The target is a DUF2642 domain-containing protein from a candidate division NC10 bacterium.

Target sequence: MKDAVSRFVGQKVIIHLAANWAVIGTVAGVAGDTAEVRDEAGVSTFVNLDRIITIEPYRVQAGTGHYI

Starting minibinder sequence: SEQEAVVRYFRRKQRSMSPDEFAILMRLNIAYIIGMGLSRRALRRIIRLLRRAARSRKLSARNRRDVRRMIRTLRRLL

Computed backbone of the complex, before any changes:
Amino acid sequence: MKDAVSRFVGQKVIIHLAANWAVIGTVAGVAGDTAEVRDEAGVSTFVNLDRIITIEPYRVQAGTGHYI
Amino acid sequence: SEQEAVVRYFRRKQRSMSPDEFAILMRLNIAYIIGMGLSRRALRRIIRLLRRAARSRKLSARNRRDVRRMIRTLRRLL
């Protein structure tokens, strides 16, 4: 997972986490077991790599199959 | 509390993201939000954020329909 997330540094992504949680933002970096994800305002969310299920590039139509 | 933190997180995102991006974020997290068992107060606050996004002329037709559906879904929990 660390190597996979590192390939997205500088890219806007959708990160799918356990418990039906998801984060959108630009991968700012990976340090230890943590990824830093920033939104357009520069606000960081820190994500534990062990909680990541998938990472994908952000697209306007991303997540269309996640309707409840 | 955890519920207050979640509401605060989405309020921050509603203010910092474009309306379309916020709509996608909420759609991706709607199952999590429903599963939390939010209080009526917290649910009303989340619905308010969705309504605020729905007022934007920049919101696409697809995302507007999704936001309206999410509002209706959350209102059933009140």

Every structure and every effect on binding that follows is predicted by computer rather than measured.

## Trial 1: R27K and L28H

We begin with R27K and L28H in the binder's helix 2, a pair predicted to be damaging relative to the starting design. Binder Arg27 originally hydrogen-bonds to the backbone of target Ala62 and leans on target Tyr67, while binder Leu28 covers the target's Ile14, Ala22 and Ile24. The variant cannot be placed reliably on the target. Histidine may be too polar for that greasy patch, but either substitution could be responsible. The starting design remains the template, our best design so far.

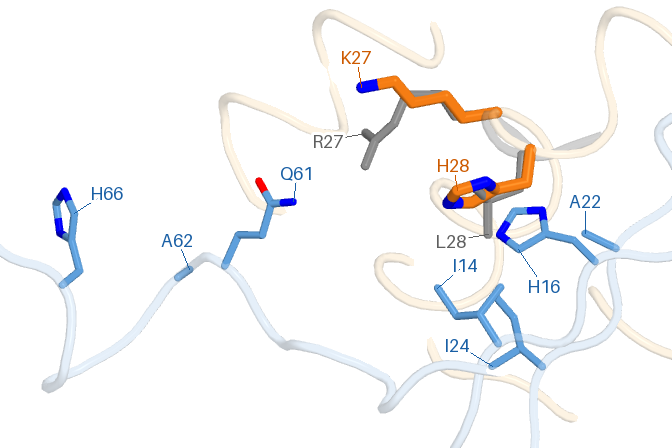
R27K and L28H, with old side chains in gray, new ones in orange, and target residues including Ile14, Ile24 and Ala62 in blue. Only one of the repeated predictions is pictured each time, with dashes for its possible hydrogen bonds; some don't hold up in repeat predictions, and the text doesn't count them.

## Trial 2: L25Q and L28F

Combining L25Q with L28F is predicted to be damaging. Both binder leucines rest against target Ile24, and without them no dependable binding arrangement emerges. Glutamine brings a polar amide and phenylalanine a broad, rigid ring, and either might disturb a snug aliphatic fit.

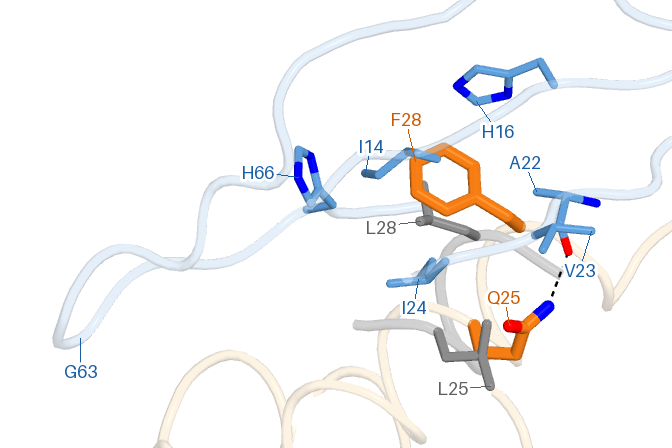
L25Q and L28F near target Ile14, Ala22, Val23 and Ile24.

## Trial 3: L25D

On its own, L25D is predicted to be damaging. Where binder Leu25 had met target Ile24, the model is now unsure how the proteins fit together. The likely cause is the cost of stripping water from a carboxylate to set it against hydrocarbon.

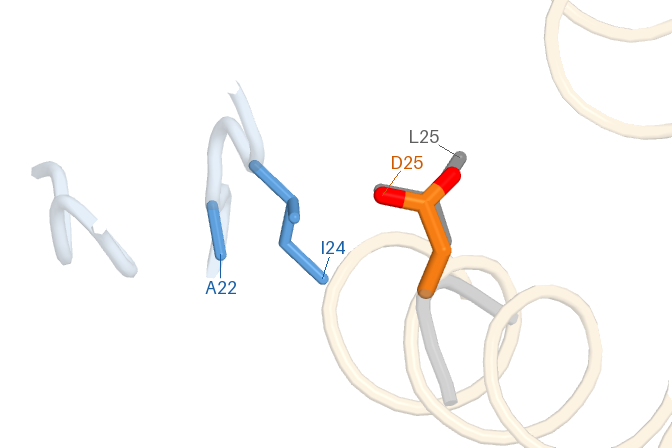
L25D beside target Ala22 and Ile24.

## Trial 4: E21Y and I24L

Next come E21Y and I24L, early in helix 2, and they are predicted to be damaging. Binder Glu21 forms a salt bridge with target Lys12, and both it and binder Ile24 touch target Tyr58. The variant has no trustworthy placement. Tyrosine cannot supply that negative charge, which is one plausible explanation.

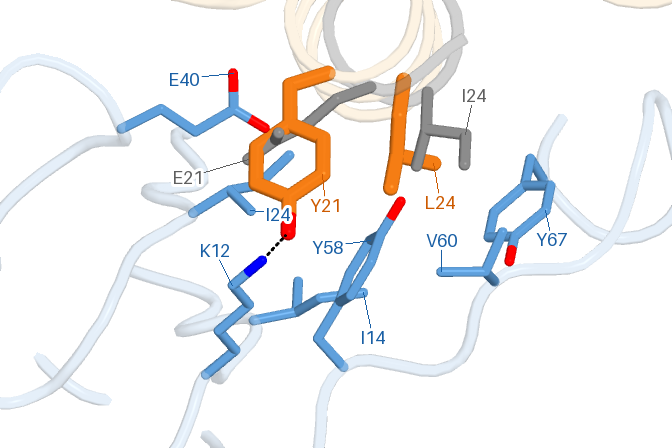
E21Y and I24L near target Lys12, Ile24 and Tyr58.

## Trial 5: N29Y and A31Q

Further along helix 2, N29Y with A31Q is predicted to be damaging. Binder Asn29 nestles against target Trp21 and hydrogen-bonds to the backbone of target Ala22, while binder Ala31 touches target Asn20. With the larger side chains, the docking becomes uncertain. A compact amide suits an exposed strand backbone, and tyrosine probably cannot mimic it, though the pair leaves the cause open.

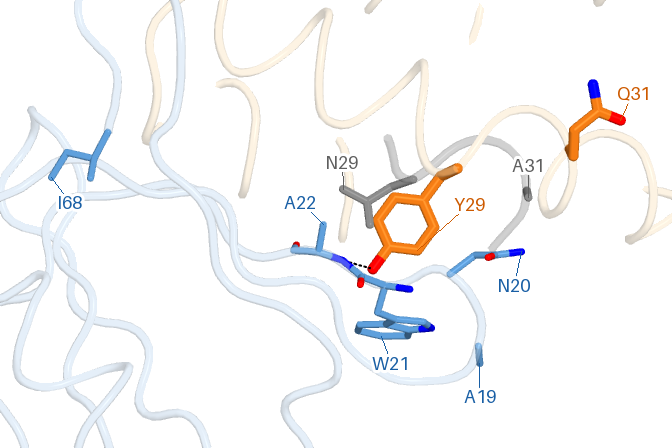
N29Y and A31Q beside target Asn20, Trp21 and Ala22.

## Trial 6: K13Q and L28F

Pairing K13Q in helix 1 with L28F is predicted to be damaging. Binder Lys13 makes a salt bridge to target Asp39, which neutral glutamine cannot do, and no convincing complex results. Both trials with binder Phe28 fare poorly, so the ring may crowd the leucine's hydrophobic site, but neither tests it alone.

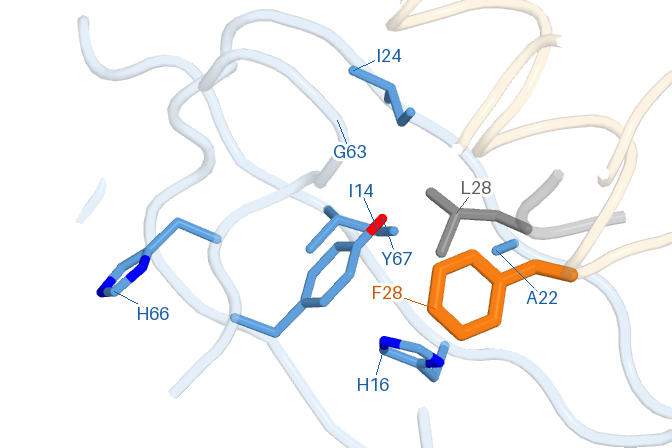
L28F among target Ile14, His16, Ala22 and Ile24.

## Trial 7: Y9R

The single substitution Y9R, in helix 1, is predicted to be damaging. Binder Tyr9 lies against target Trp21, whereas the arginine variant finds no clear seat. Trading an aromatic ring for a flexible, charged chain may disturb packing with the target or within the binder.

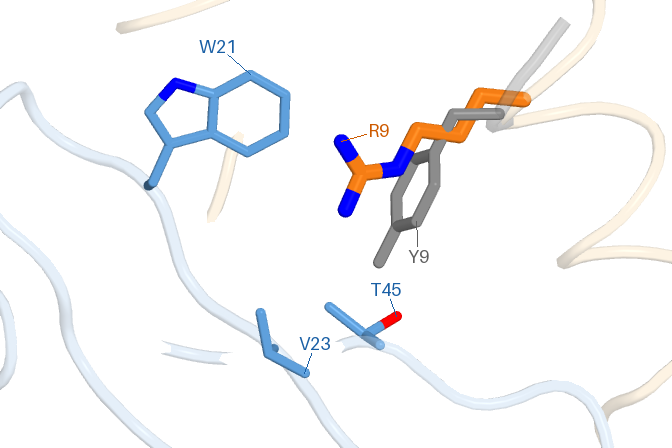
Y9R near target Trp21, Val23 and Thr45.

## Trial 8: E21D and I24R

Now take E21D with I24R, which is predicted to be advantageous. Binder Asp21 keeps the salt bridge to target Lys12 and adds a hydrogen bond to target Tyr58, despite lying near the negative charge of target Glu40. Binder residue 24 shifts from the target's Tyr58 to its Ile24 and Gln61. The shorter acid may be better positioned, though we cannot separate the two effects. Both substitutions enter the template.

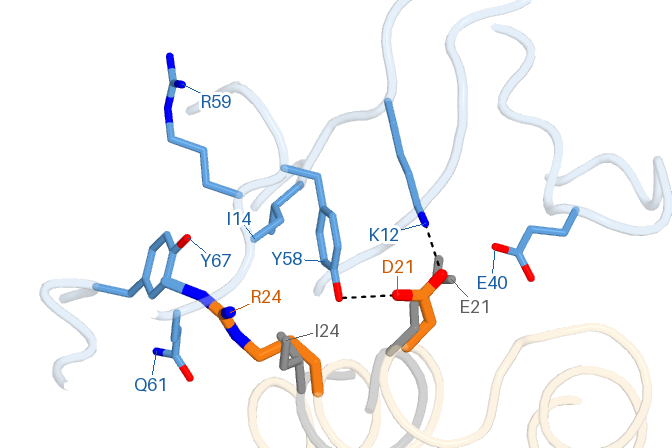
E21D and I24R with target Lys12, Glu40, Tyr58 and Gln61.

## Trial 9: M17D

In the loop between helices 1 and 2, M17D is predicted to be severely damaging. Binder Met17 reaches target Ile24, but with aspartate the complex cannot be modelled with confidence. The substitution probably costs twice, removing a hydrophobic contact and bringing an acid toward target Asp39 and Glu40.

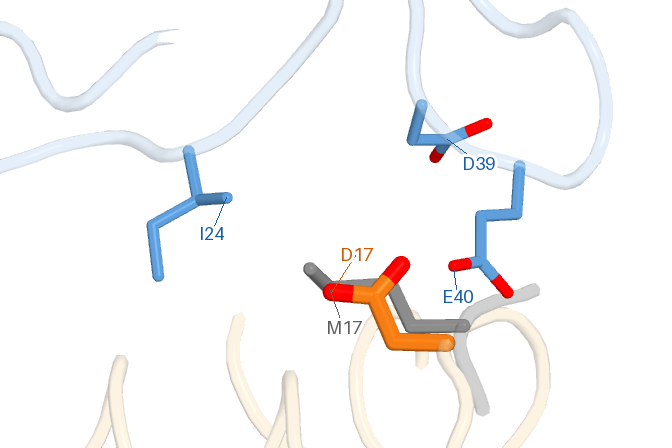
M17D near target Ile24, Asp39 and Glu40.

## Trial 10: R24L

R24L is predicted to be tolerated, with no real change, so the template keeps arginine. Binder Leu24 still touches target Ile24 and exchanges target Gln61 for Tyr58. Nonpolar contact seems sufficient here, which points toward E21Y as the problem in trial 4.

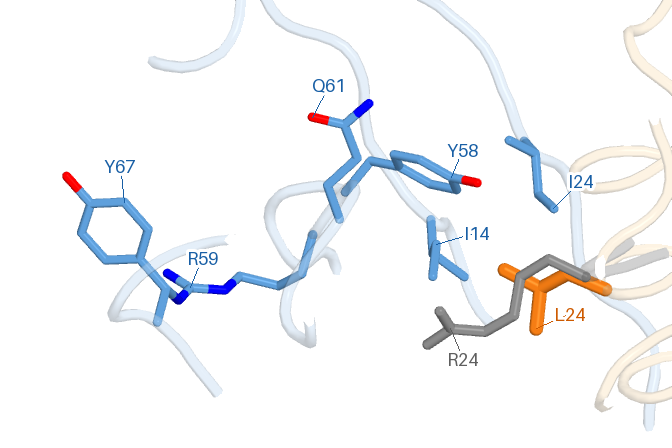
R24L beside target Ile24, Tyr58 and Gln61.

## Trial 11: R24V and Y32R

Together, R24V and Y32R are predicted to be advantageous. Binder Val24 retains contact with target Ile24 and releases target Gln61. Binder Arg32 touches target Asn20 and Trp21, as tyrosine did, and also reaches target Ala19, perhaps because its long chain can follow that loop.

Other contacts shift too. Target Trp21 loses binder Tyr9 but gains binder Val6 and Met36, and binder Lys13 adds a hydrogen bond to target Thr45. We carry both substitutions forward.

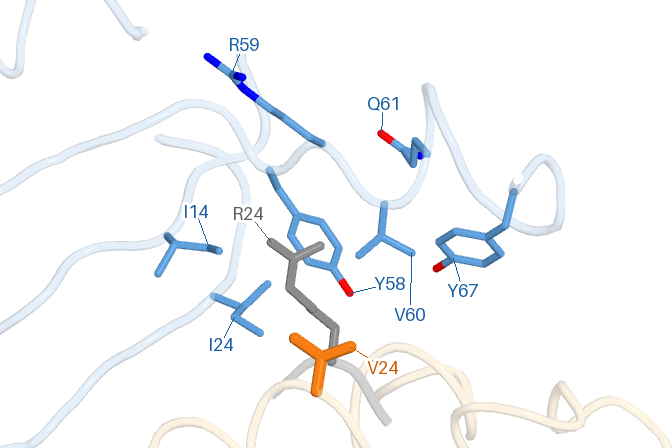
R24V near target Ile24, Tyr58 and Gln61.

## Trial 12: I30L and L49S

I30L in helix 2 and L49S in helix 3 are jointly predicted to be advantageous, and both join the template. Neither position holds a consistent contact with the target, before or after. Binder Met17 newly touches target Asp39, so the effect may be indirect, but the contacts do not really explain it.

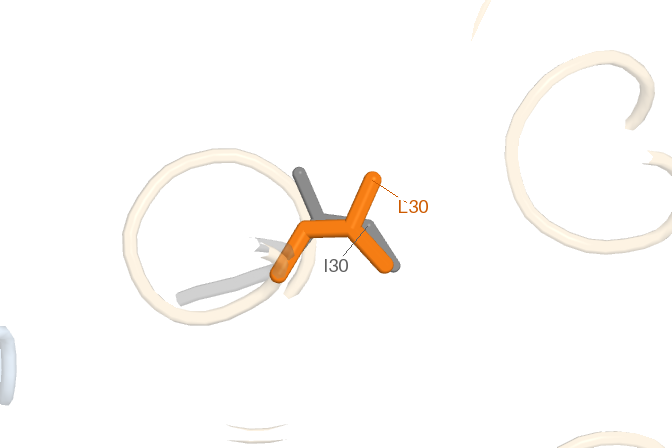
I30L, with no target residue close enough to be drawn.

## Trial 13: Y9T and R27A

What about Y9T with R27A? The pair is predicted to be severely damaging. In the template, binder Tyr9 only grazes target Val23 and Thr45, and binder Arg27 just brushes target Ile68. Neither replacement keeps a lasting contact, and binder Ser16 loses touch with target Val43. Such small losses hardly account for so large an effect, so one or both residues may support the binder's own structure.

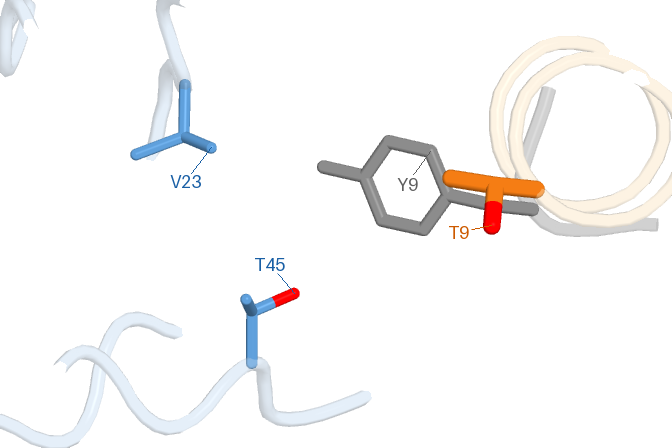
Y9T near target Val23 and Thr45.

## Trial 14: L25Y and L28V

L25Y with L28V is predicted to be highly damaging. The two binder leucines together cover target Ile14, Ala22, Val23 and Ile24, and replacing them leaves the binding arrangement unresolved. Tyrosine is bulkier and valine shorter, suggesting that shape matters here as well as hydrophobicity.

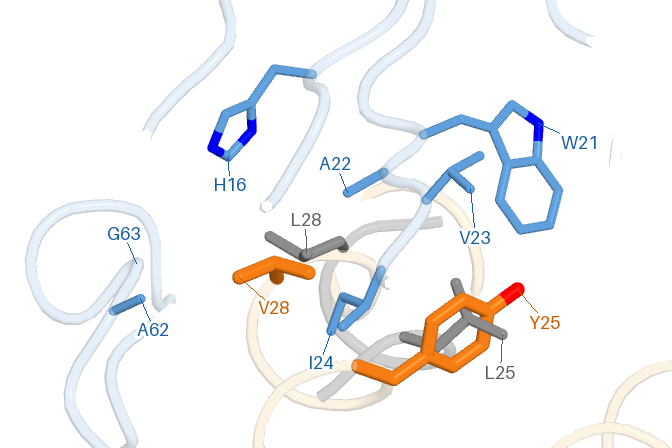
L25Y and L28V beside target Ala22, Val23 and Ile24.

## Trial 15: V24R

Restoring arginine through V24R is predicted to be tolerated, and the template keeps valine. Both side chains meet target Ile24 and Tyr58, and arginine adds a hydrogen bond to the backbone of target Arg59 with no clear benefit. Since the two look interchangeable, Y32R is the likelier source of the gain in trial 11.

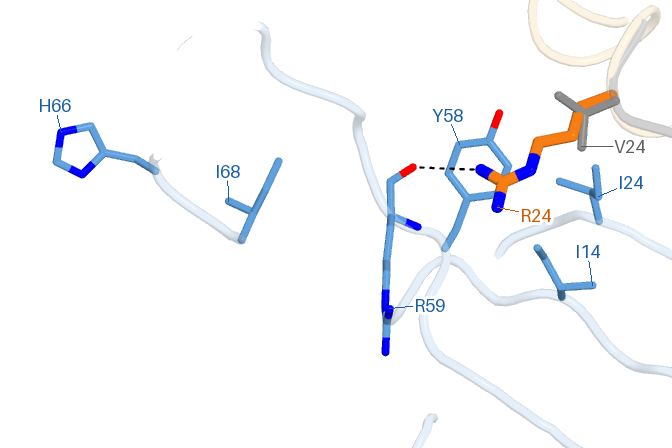
V24R with target Ile24, Tyr58 and Arg59.

## Trial 16: R12I

Back in helix 1, R12I is predicted to be advantageous and becomes part of the template. Binder Arg12 rests on target Val43, whereas isoleucine only skims it, so added contact is not the explanation. Removing a charge from an arginine-rich helix might help, but that is conjecture.

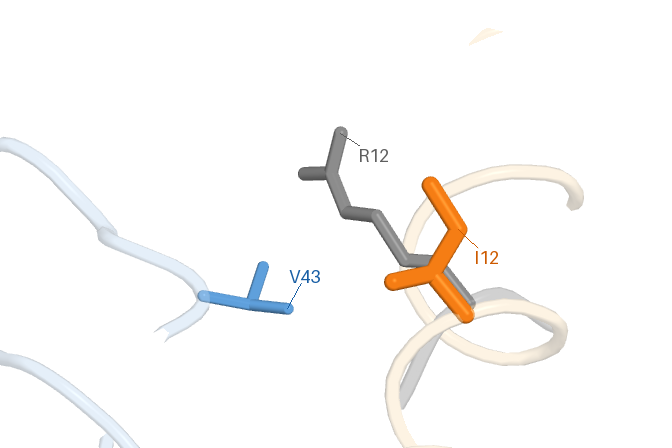
R12I beside target Val43.

## Trial 17: S18P and V24R

The loop substitution S18P, combined with V24R, is predicted to be tolerated and leaves the template unchanged. Binder Ser18 hydrogen-bonds through its backbone to target Glu40, while proline, lacking an amide hydrogen, simply sits against that residue. Binder Arg24 keeps valine's contacts with target Ile24 and Tyr58. The loop's hydrogen bond appears replaceable.

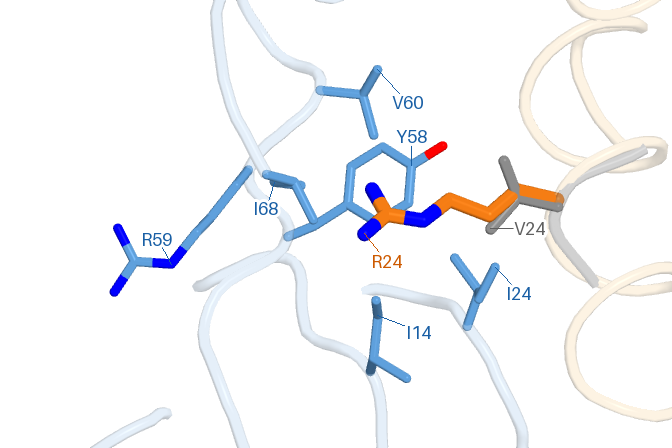
V24R near target Ile14, Ile24 and Tyr58.

## Trial 18: S18N and A31Q

S18N and A31Q are predicted to be tolerated, making little difference, and neither is adopted. Binder Asn18 maintains a hydrogen bond to target Glu40, and binder position 31 has no stable contact as either residue. Binder Met36 picks up contact with target Trp21 while binder Ser16 loses a backbone hydrogen bond to target Ala41, changes that may offset each other. The tolerance of glutamine here makes N29Y the stronger suspect in trial 5.

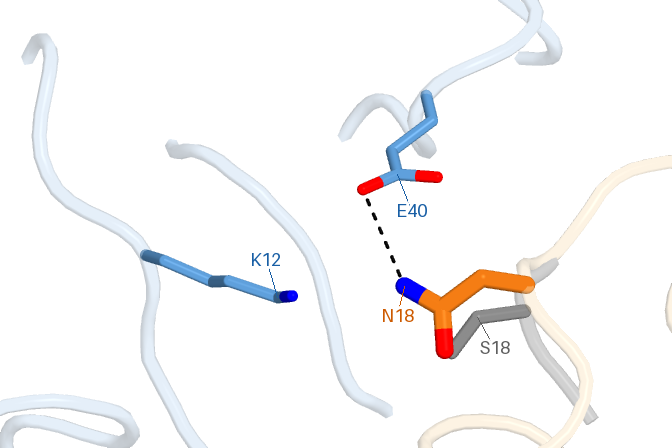
S18N near target Lys12 and Glu40.

## What this target wants

The best design is the template from trial 16, carrying R12I, E21D, I24V, I30L, Y32R and L49S. Together these are predicted to be strongly advantageous over the start, and the interface is modelled with confidence.

Final sequence: SEQEAVVRYFRIKQRSMSPDDFAVLMRLNLARIIGMGLSRRALRRIIRSLRRAARSRKLSARNRRDVRRMIRTLRRLL

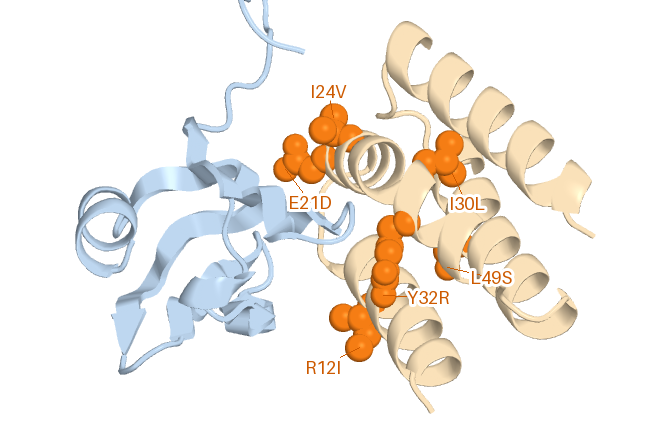
The whole final complex, with the target in pale blue, the binder in pale orange and side chains that differ from the start as orange spheres.

The predictions favor a hydrophobic center, with binder Met17, Leu25 and Leu28 covering the strand surface formed by target Ile14, Ala22, Val23 and Ile24. Beside it, binder Val6, Phe10, Asn29 and Arg32 surround target Trp21. Binder position 29 appears to suit a small amide that can bond to the target backbone, and position 32 a long, flexible side chain.

Around that center, they favor complementary polar groups: binder Lys13 toward target Asp39 and Thr45, binder Ser16 toward target Asp39 and Ala41, and a short acid at binder position 21 toward target Lys12 and Tyr58. Binder positions 18 and 24 are more forgiving, with valine, leucine and arginine all serving at 24.

The predictions argue against acids at binder positions 17 and 25 and, less directly, against reshaping the central leucines or removing either salt bridge. They also favor keeping binder Tyr9 and Arg27, along with Ile12, Leu30 and Ser49, because changes at positions with little or no target contact can still shift predicted binding.